# A nanobody interface on a baseplate J/gp47 family protein

## The binding surface

The target, a bacterial baseplate J/gp47 family protein, presents a helical face, a neighboring strand and flanking loops to a 119-residue nanobody. All structures and binding outcomes here are predictions from modeled interfaces, not measurements.

Target sequence: DAVRPVGSTFGVFAPVLVTANEAMATTTASGYKHAAIVALVQAAVQSYINGLVIGQTLPYTKLSQLAYGASPAVTNVTGITLNGGTADLTATNQQVIKAGTISVT

Starting nanobody: QVQLQESGGGLVQAGGSLRLSCAASGIPISQAHMAWYRQTPGKQRERIAIIFDDGRTLYVDSVKGRFTISRDDAKNTMYLQMNSLIPEDTAVYYCNLREGSSISPEEFWGRGTQVTVSS

Predicted starting complex, target first:
Amino acid sequence: DAVRPVGSTFGVFAPVLVTANEAMATTTASGYKHAAIVALVQAAVQSYINGLVIGQTLPYTKLSQLAYGASPAVTNVTGITLNGGTADLTATNQQVIKAGTISVT
Amino acid sequence: QVQLQESGGGLVQAGGSLRLSCAASGIPISQAHMAWYRQTPGKQRERIAIIFDDGRTLYVDSVKGRFTISRDDAKNTMYLQMNSLIPEDTAVYYCNLREGSSISPEEFWGRGTQVTVSS
């Protein structure tokens, strides 16, 4: 649980959550177990999204970078969607993006 | 049509250095992810370094600190500076280009350049 820096109960407002639902299909190099590589990709994507701060945009282009960066065994990434499309997911200074469903196949 | 041409391979003594180049045509490399792969006989290709469309780089542990991937957008060319070479680095090195973010990104390969490191 995070530290709570503000003392007033009624004067403290949590940011509005913006849910990021993400899907992608991956190809795994021969000699690696696909399920293990998928798990690494899923964890990398989830960790990145949940580390975003208030007002920080999740660029659509970051998703492929996260997949390739999760393991050198990732040889292709296709079908990437963010909330059903290809647009960046933005957040205002009152919003923070959090991971929803992260579907990696 | 996208084309990739590697150069700079050859024979080098252990401890030496080589610089590989991959000249690309048909797509600005600033819009793509580019990578170096290598392959030894009887083994599958392995990705050893990648440079993303925004210029960030990642390396496998076996080459970290010895190899540097870079690019020159004006020359549309990617490089791999290979220092402190060891015989285990002997392989055919391949240039790889993938379109950046797309639902159906295309992938392209060069023909490869041989690097041989003698002890």

Numbering is sequential along each chain and follows no antibody scheme. Initially, binder H33, R47, I50, F52 and R98 surround target Y68, CDR2 meets target Q65, and CDR3 reaches target T78, G79 and T86. Each step mutates the parent sequence, the best design so far, and is compared with it.

## The helical face

In step 1, R56S in CDR2 and S101K in CDR3 together boost predicted binding. R56 sits near the like charge of target K62, whereas serine removes that charge and hydrogen-bonds to target Q65. K101 packs on target Y60, which S101 only grazes. Binder D53 also gains a hydrogen bond to target T61. Either mutation could account for the gain, and both enter the parent sequence.

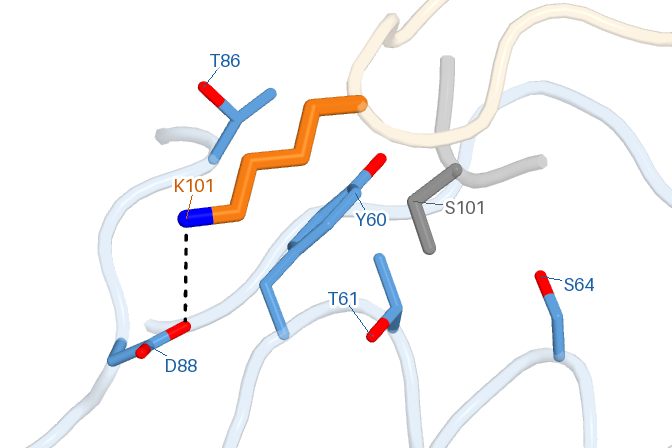
S101K near target Y60, T61, S64, T86 and D88, with the old side chain gray, the new one orange and target residues blue. In every panel, a dashed line is a polar contact in that particular model; the discussion ignores those that don't recur across predictions.

In step 2, the binder bearing I50R in CDR2 and S102N in CDR3 is predicted to engage the target less tightly than its parent. Position 50 still packs on target Y68, and the backbone at 102 still bonds to target Y60. However, binder R47 loses its hydrogen bond to the Y68 backbone, and D54 its bond to target Q65. A bulky charge at 50 may disturb its neighbors, but the mutations are not separated. Both are dropped.

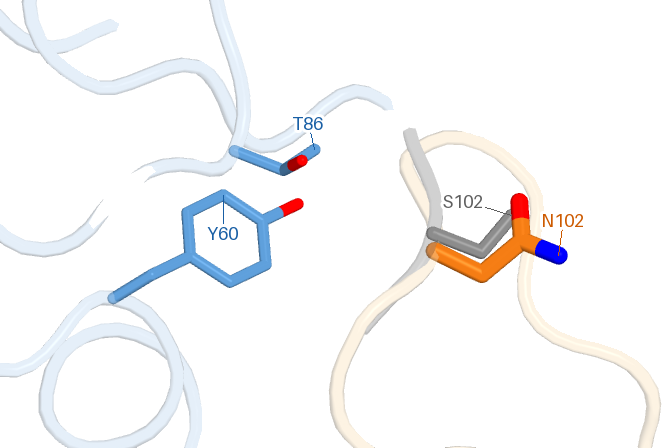
S102N with target Y60 and T86.

In step 3, the CDR1 variant H33F binds worse in the model. Histidine lies against target T61 in this parent, while phenylalanine packs on target Q65 and Y68. Binder R47 and R98 lose hydrogen bonds to the target V74 backbone and Y68, respectively, suggesting that the larger, nonpolar ring unsettles the surrounding contacts. H33 stays.

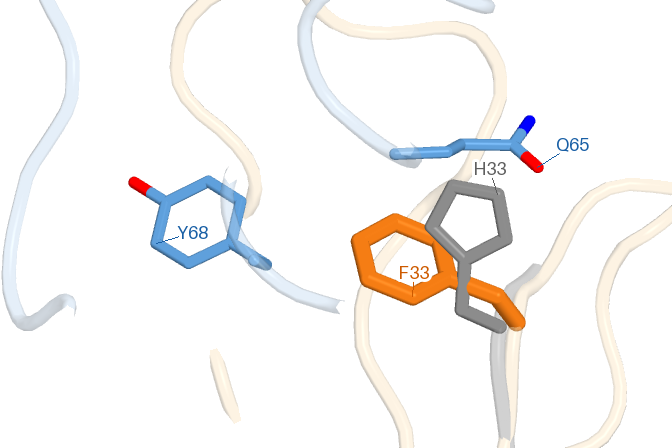
H33F with target Q65 and Y68, the old binder overlaid on the new pose.

## The strand and the interface margins

In step 4, E107Q in CDR3 is classed as enhancing predicted affinity. Glutamate has no steady target contact, and glutamine only brushes target T75 and N76. Binder I103 gains a backbone hydrogen bond with target I80, P105 moves from target T78 to I80, and V60 packs on target P72. A neutral amide may help the loop settle along the strand. Q107 is carried forward.

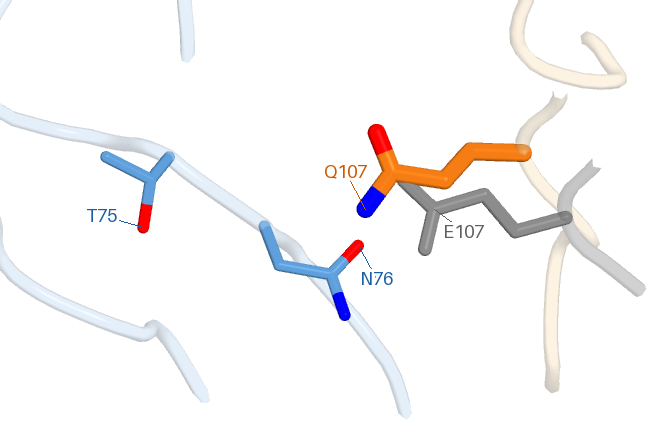
E107Q with target T75 and N76.

In step 5, S56A in CDR2 produces looser predicted binding than the parent sequence. Alanine lacks the hydroxyl that bonds to target Q65, and the binder's packing on target P72 and I80 also lapses. Serine is kept, and its value appears to go beyond being small and uncharged.

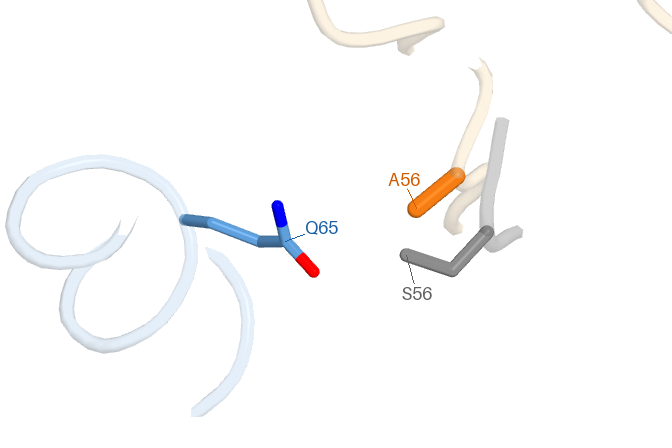
S56A with target Q65.

In step 6, with I103P in CDR3, the modeled binder appears to bind much less tightly. Isoleucine packs on target G79, T81 and T86, and its backbone bonds to target Y60, G79 and I80. Proline retains backbone contact with G79 and I80 but loses the Y60 bond and packs only on T86. Its ring probably fills this site poorly, so I103 stays.

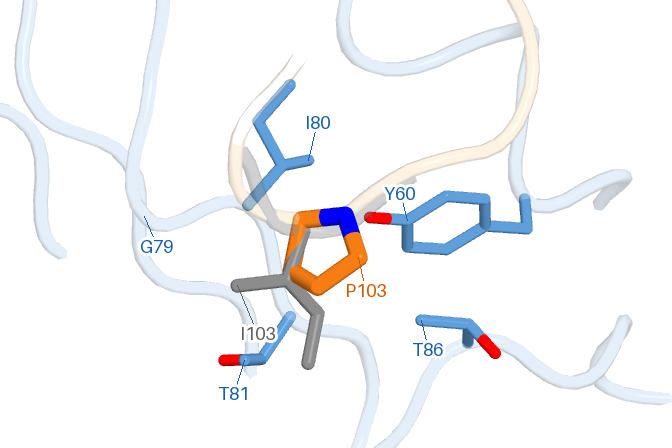
I103P with target Y60, G79, I80, T81 and T86.

## Around target Q65 and Y68

In step 7, F52L in CDR2 sharply reduces predicted binding. Phenylalanine packs on target Q65 and Y68, while leucine reaches only Q65, and binder R47 also stops packing on Y68. Hydrophobicity alone seems insufficient where a broad ring can meet the tyrosine. F52 is retained.

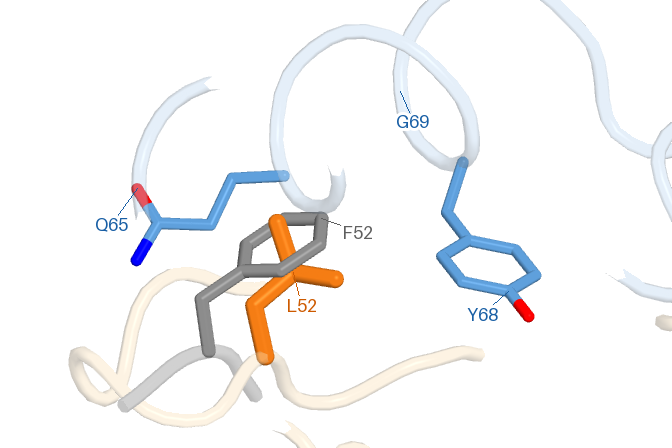
F52L with target Q65, Y68 and G69.

In step 8, the binder bearing M34L in CDR1 is expected to engage the target less tightly than its parent. Neither side chain makes a steady target contact, so the contacts do not explain the loss. M34 stays.

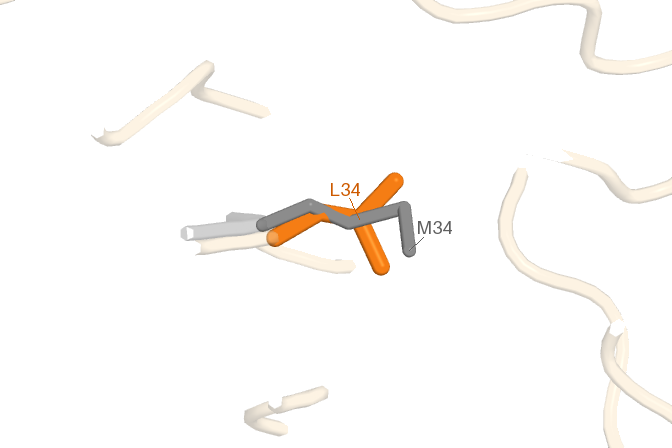
M34L, with no target residue close enough to be drawn.

In step 9, the variant combining F52Y in CDR2 with R98P in CDR3 is predicted to bind far worse. Both original residues pack on target Y68, and R98 also hydrogen-bonds to it and to the target T75 backbone. The variant cannot be placed reliably on the target, leaving its contacts uncertain. Proline may distort the base of CDR3, but neither mutation can be blamed alone. Both are discarded.

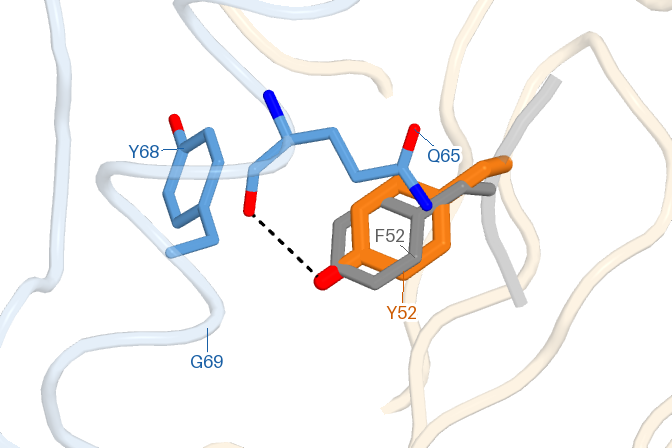
F52Y with target Q65, Y68 and G69.

In step 10, F52D is classed as strongly lowering predicted affinity. Like leucine, aspartate packs on target Q65 but misses Y68, and binder D54 and S56 lose their hydrogen bonds to Q65. A short, charged side chain seems a poor substitute for the ring, and F52 remains.

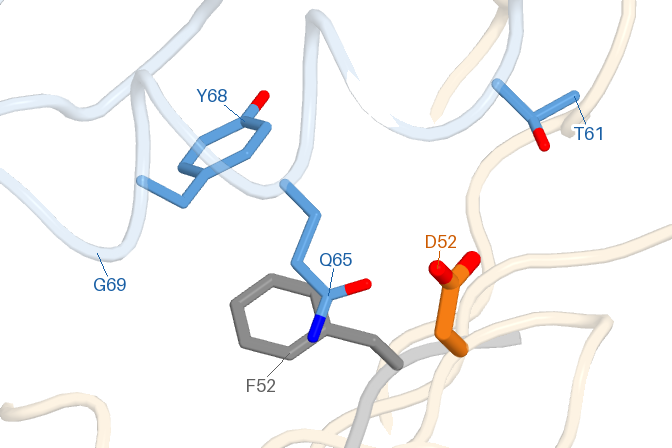
F52D with target T61, Q65, Y68 and G69.

## The CDR3 loop

In step 11, K101L produces much looser predicted binding than the parent sequence. Lysine packs on target Y60 and T86, whereas leucine rests on target T61. Backbone hydrogen bonds from binder S102 to Y60 and from I103 to target I80 disappear. Lysine's long, flexible chain may hold the loop in place, and it is kept.

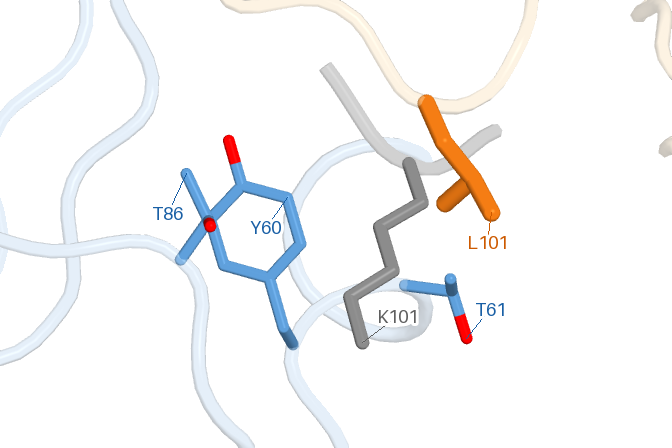
K101L with target Y60, T61 and T86.

In step 12, with I103L, the binder appears in the model to bind far less tightly. Leucine keeps the backbone bond to target G79 and the packing on T86, but loses the bonds to target Y60 and I80 and the packing on G79 and T81. Since the two residues are isomers, this points to shape as the requirement, as proline also suggests. I103 stays.

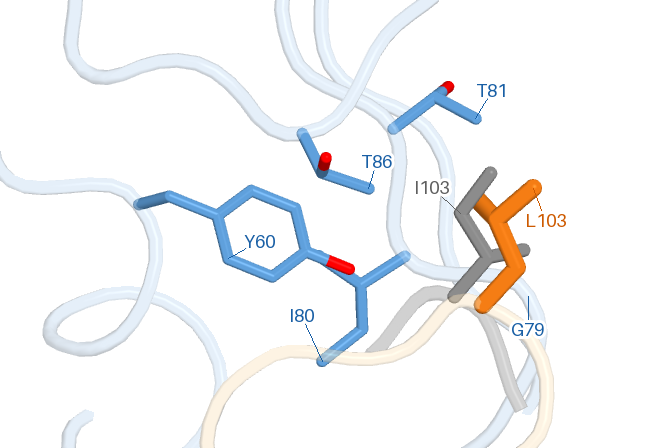
I103L with target Y60, G79, I80, T81 and T86.

In step 13, S104G reduces predicted binding. Serine only skims target G79, and glycine lies loosely near target Y60 and T86. The pose shifts, costing binder Q44 its contacts with target S30 and R47 its bond to the target Y68 backbone. The effect is probably indirect, through loop conformation. The mutation is dropped.

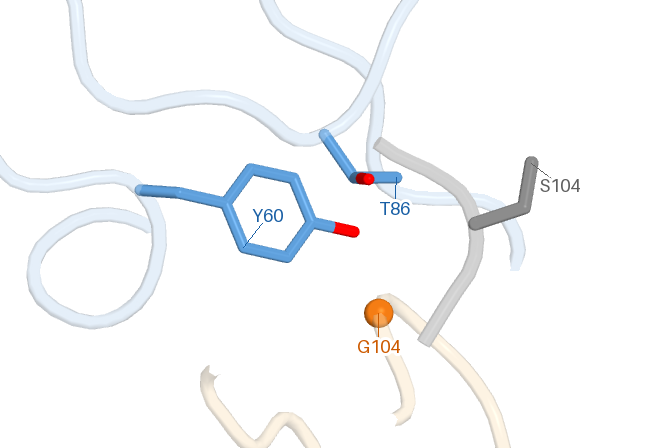
S104G with target Y60 and T86, the old binder overlaid on the new pose.

In step 14, the binder bearing S104R is predicted to engage the target less tightly than its parent. Arginine finds no steady partner, and binder I103 and P105 both lose contact with target I80. As with glycine, the result suggests that serine supports the loop's shape, and S104 stays.

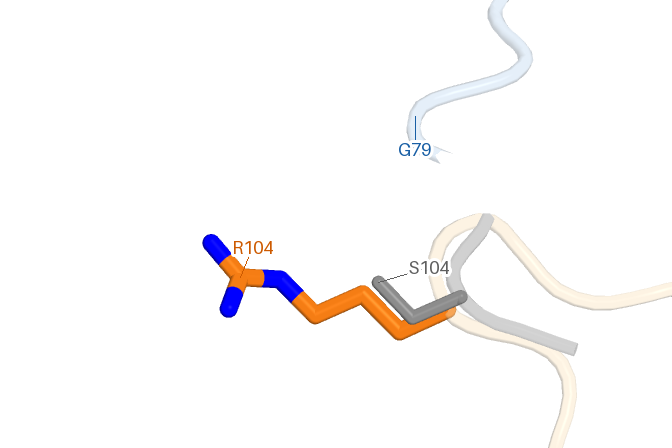
S104R with target G79.

## Side chains facing target Y68

In step 15, the H33T variant binds far worse in the model. In this parent, histidine hydrogen-bonds to target S64 and packs on Y68, while threonine makes no steady contact. Binder L58 and V60 also come away from target G69 and P72. Together with H33F, this suggests that the site needs both reach and polarity. H33 is retained.

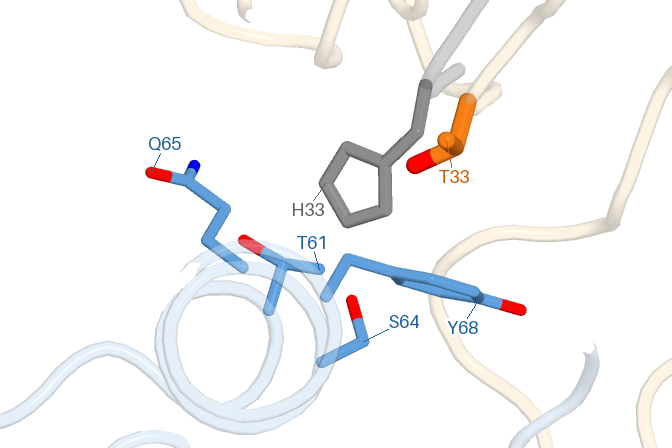
H33T with target T61, S64, Q65 and Y68.

In step 16, R98V in CDR3 is classed as enhancing predicted affinity. Valine keeps the packing on target Y68 but gives up arginine's hydrogen bonds to Y68 and the target T75 backbone. The contacts alone do not explain the gain, though a compact, neutral side chain may cost less to bury. V98 is carried forward.

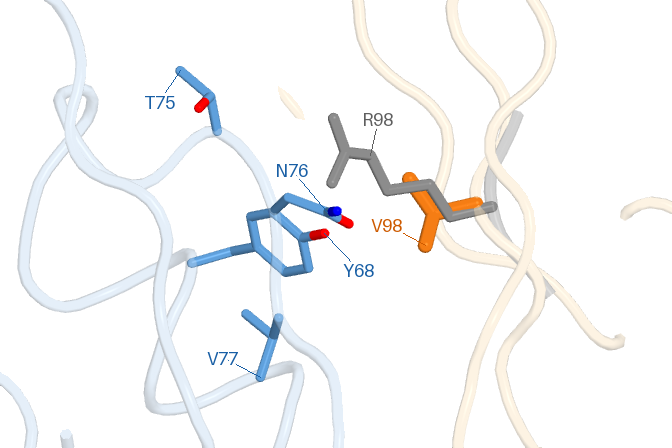
R98V with target Y68, T75, N76 and V77.

## The final complex

The best design carries R56S, R98V, S101K and E107Q and is predicted to bind far better than the starting nanobody. In its confidently modeled interface, binder Q107 hydrogen-bonds to target N76 and the T75 backbone.

Final nanobody: QVQLQESGGGLVQAGGSLRLSCAASGIPISQAHMAWYRQTPGKQRERIAIIFDDGSTLYVDSVKGRFTISRDDAKNTMYLQMNSLIPEDTAVYYCNLVEGKSISPEQFWGRGTQVTVSS

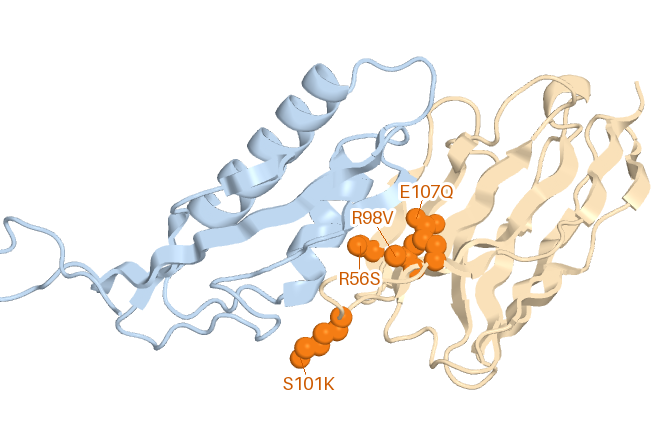
The final complex, with the target pale blue, the binder pale orange and side chains that differ from the start shown as orange spheres.

## What the target wants

The predictions favor close packing around target Y68, supplied by an aromatic ring at binder position 52, a polar histidine at 33 and compact hydrophobic residues at 50 and 98. Framework R47 adds hydrogen bonds to the adjacent target backbone. Beside target Q65 and K62, position 56 suits a small, neutral residue that can hydrogen-bond.

In CDR3, they favor lysine at 101 against target Y60 and T86, isoleucine at 103 with its backbone paired to target G79 and I80, and a neutral amide at 107 beside target T75 and N76.

They disfavor leucine or aspartate at 52, phenylalanine or threonine at 33, alanine at 56, leucine at 101, and leucine or proline at 103. They also favor keeping binder M34 and S104, despite little or no direct contact with the target.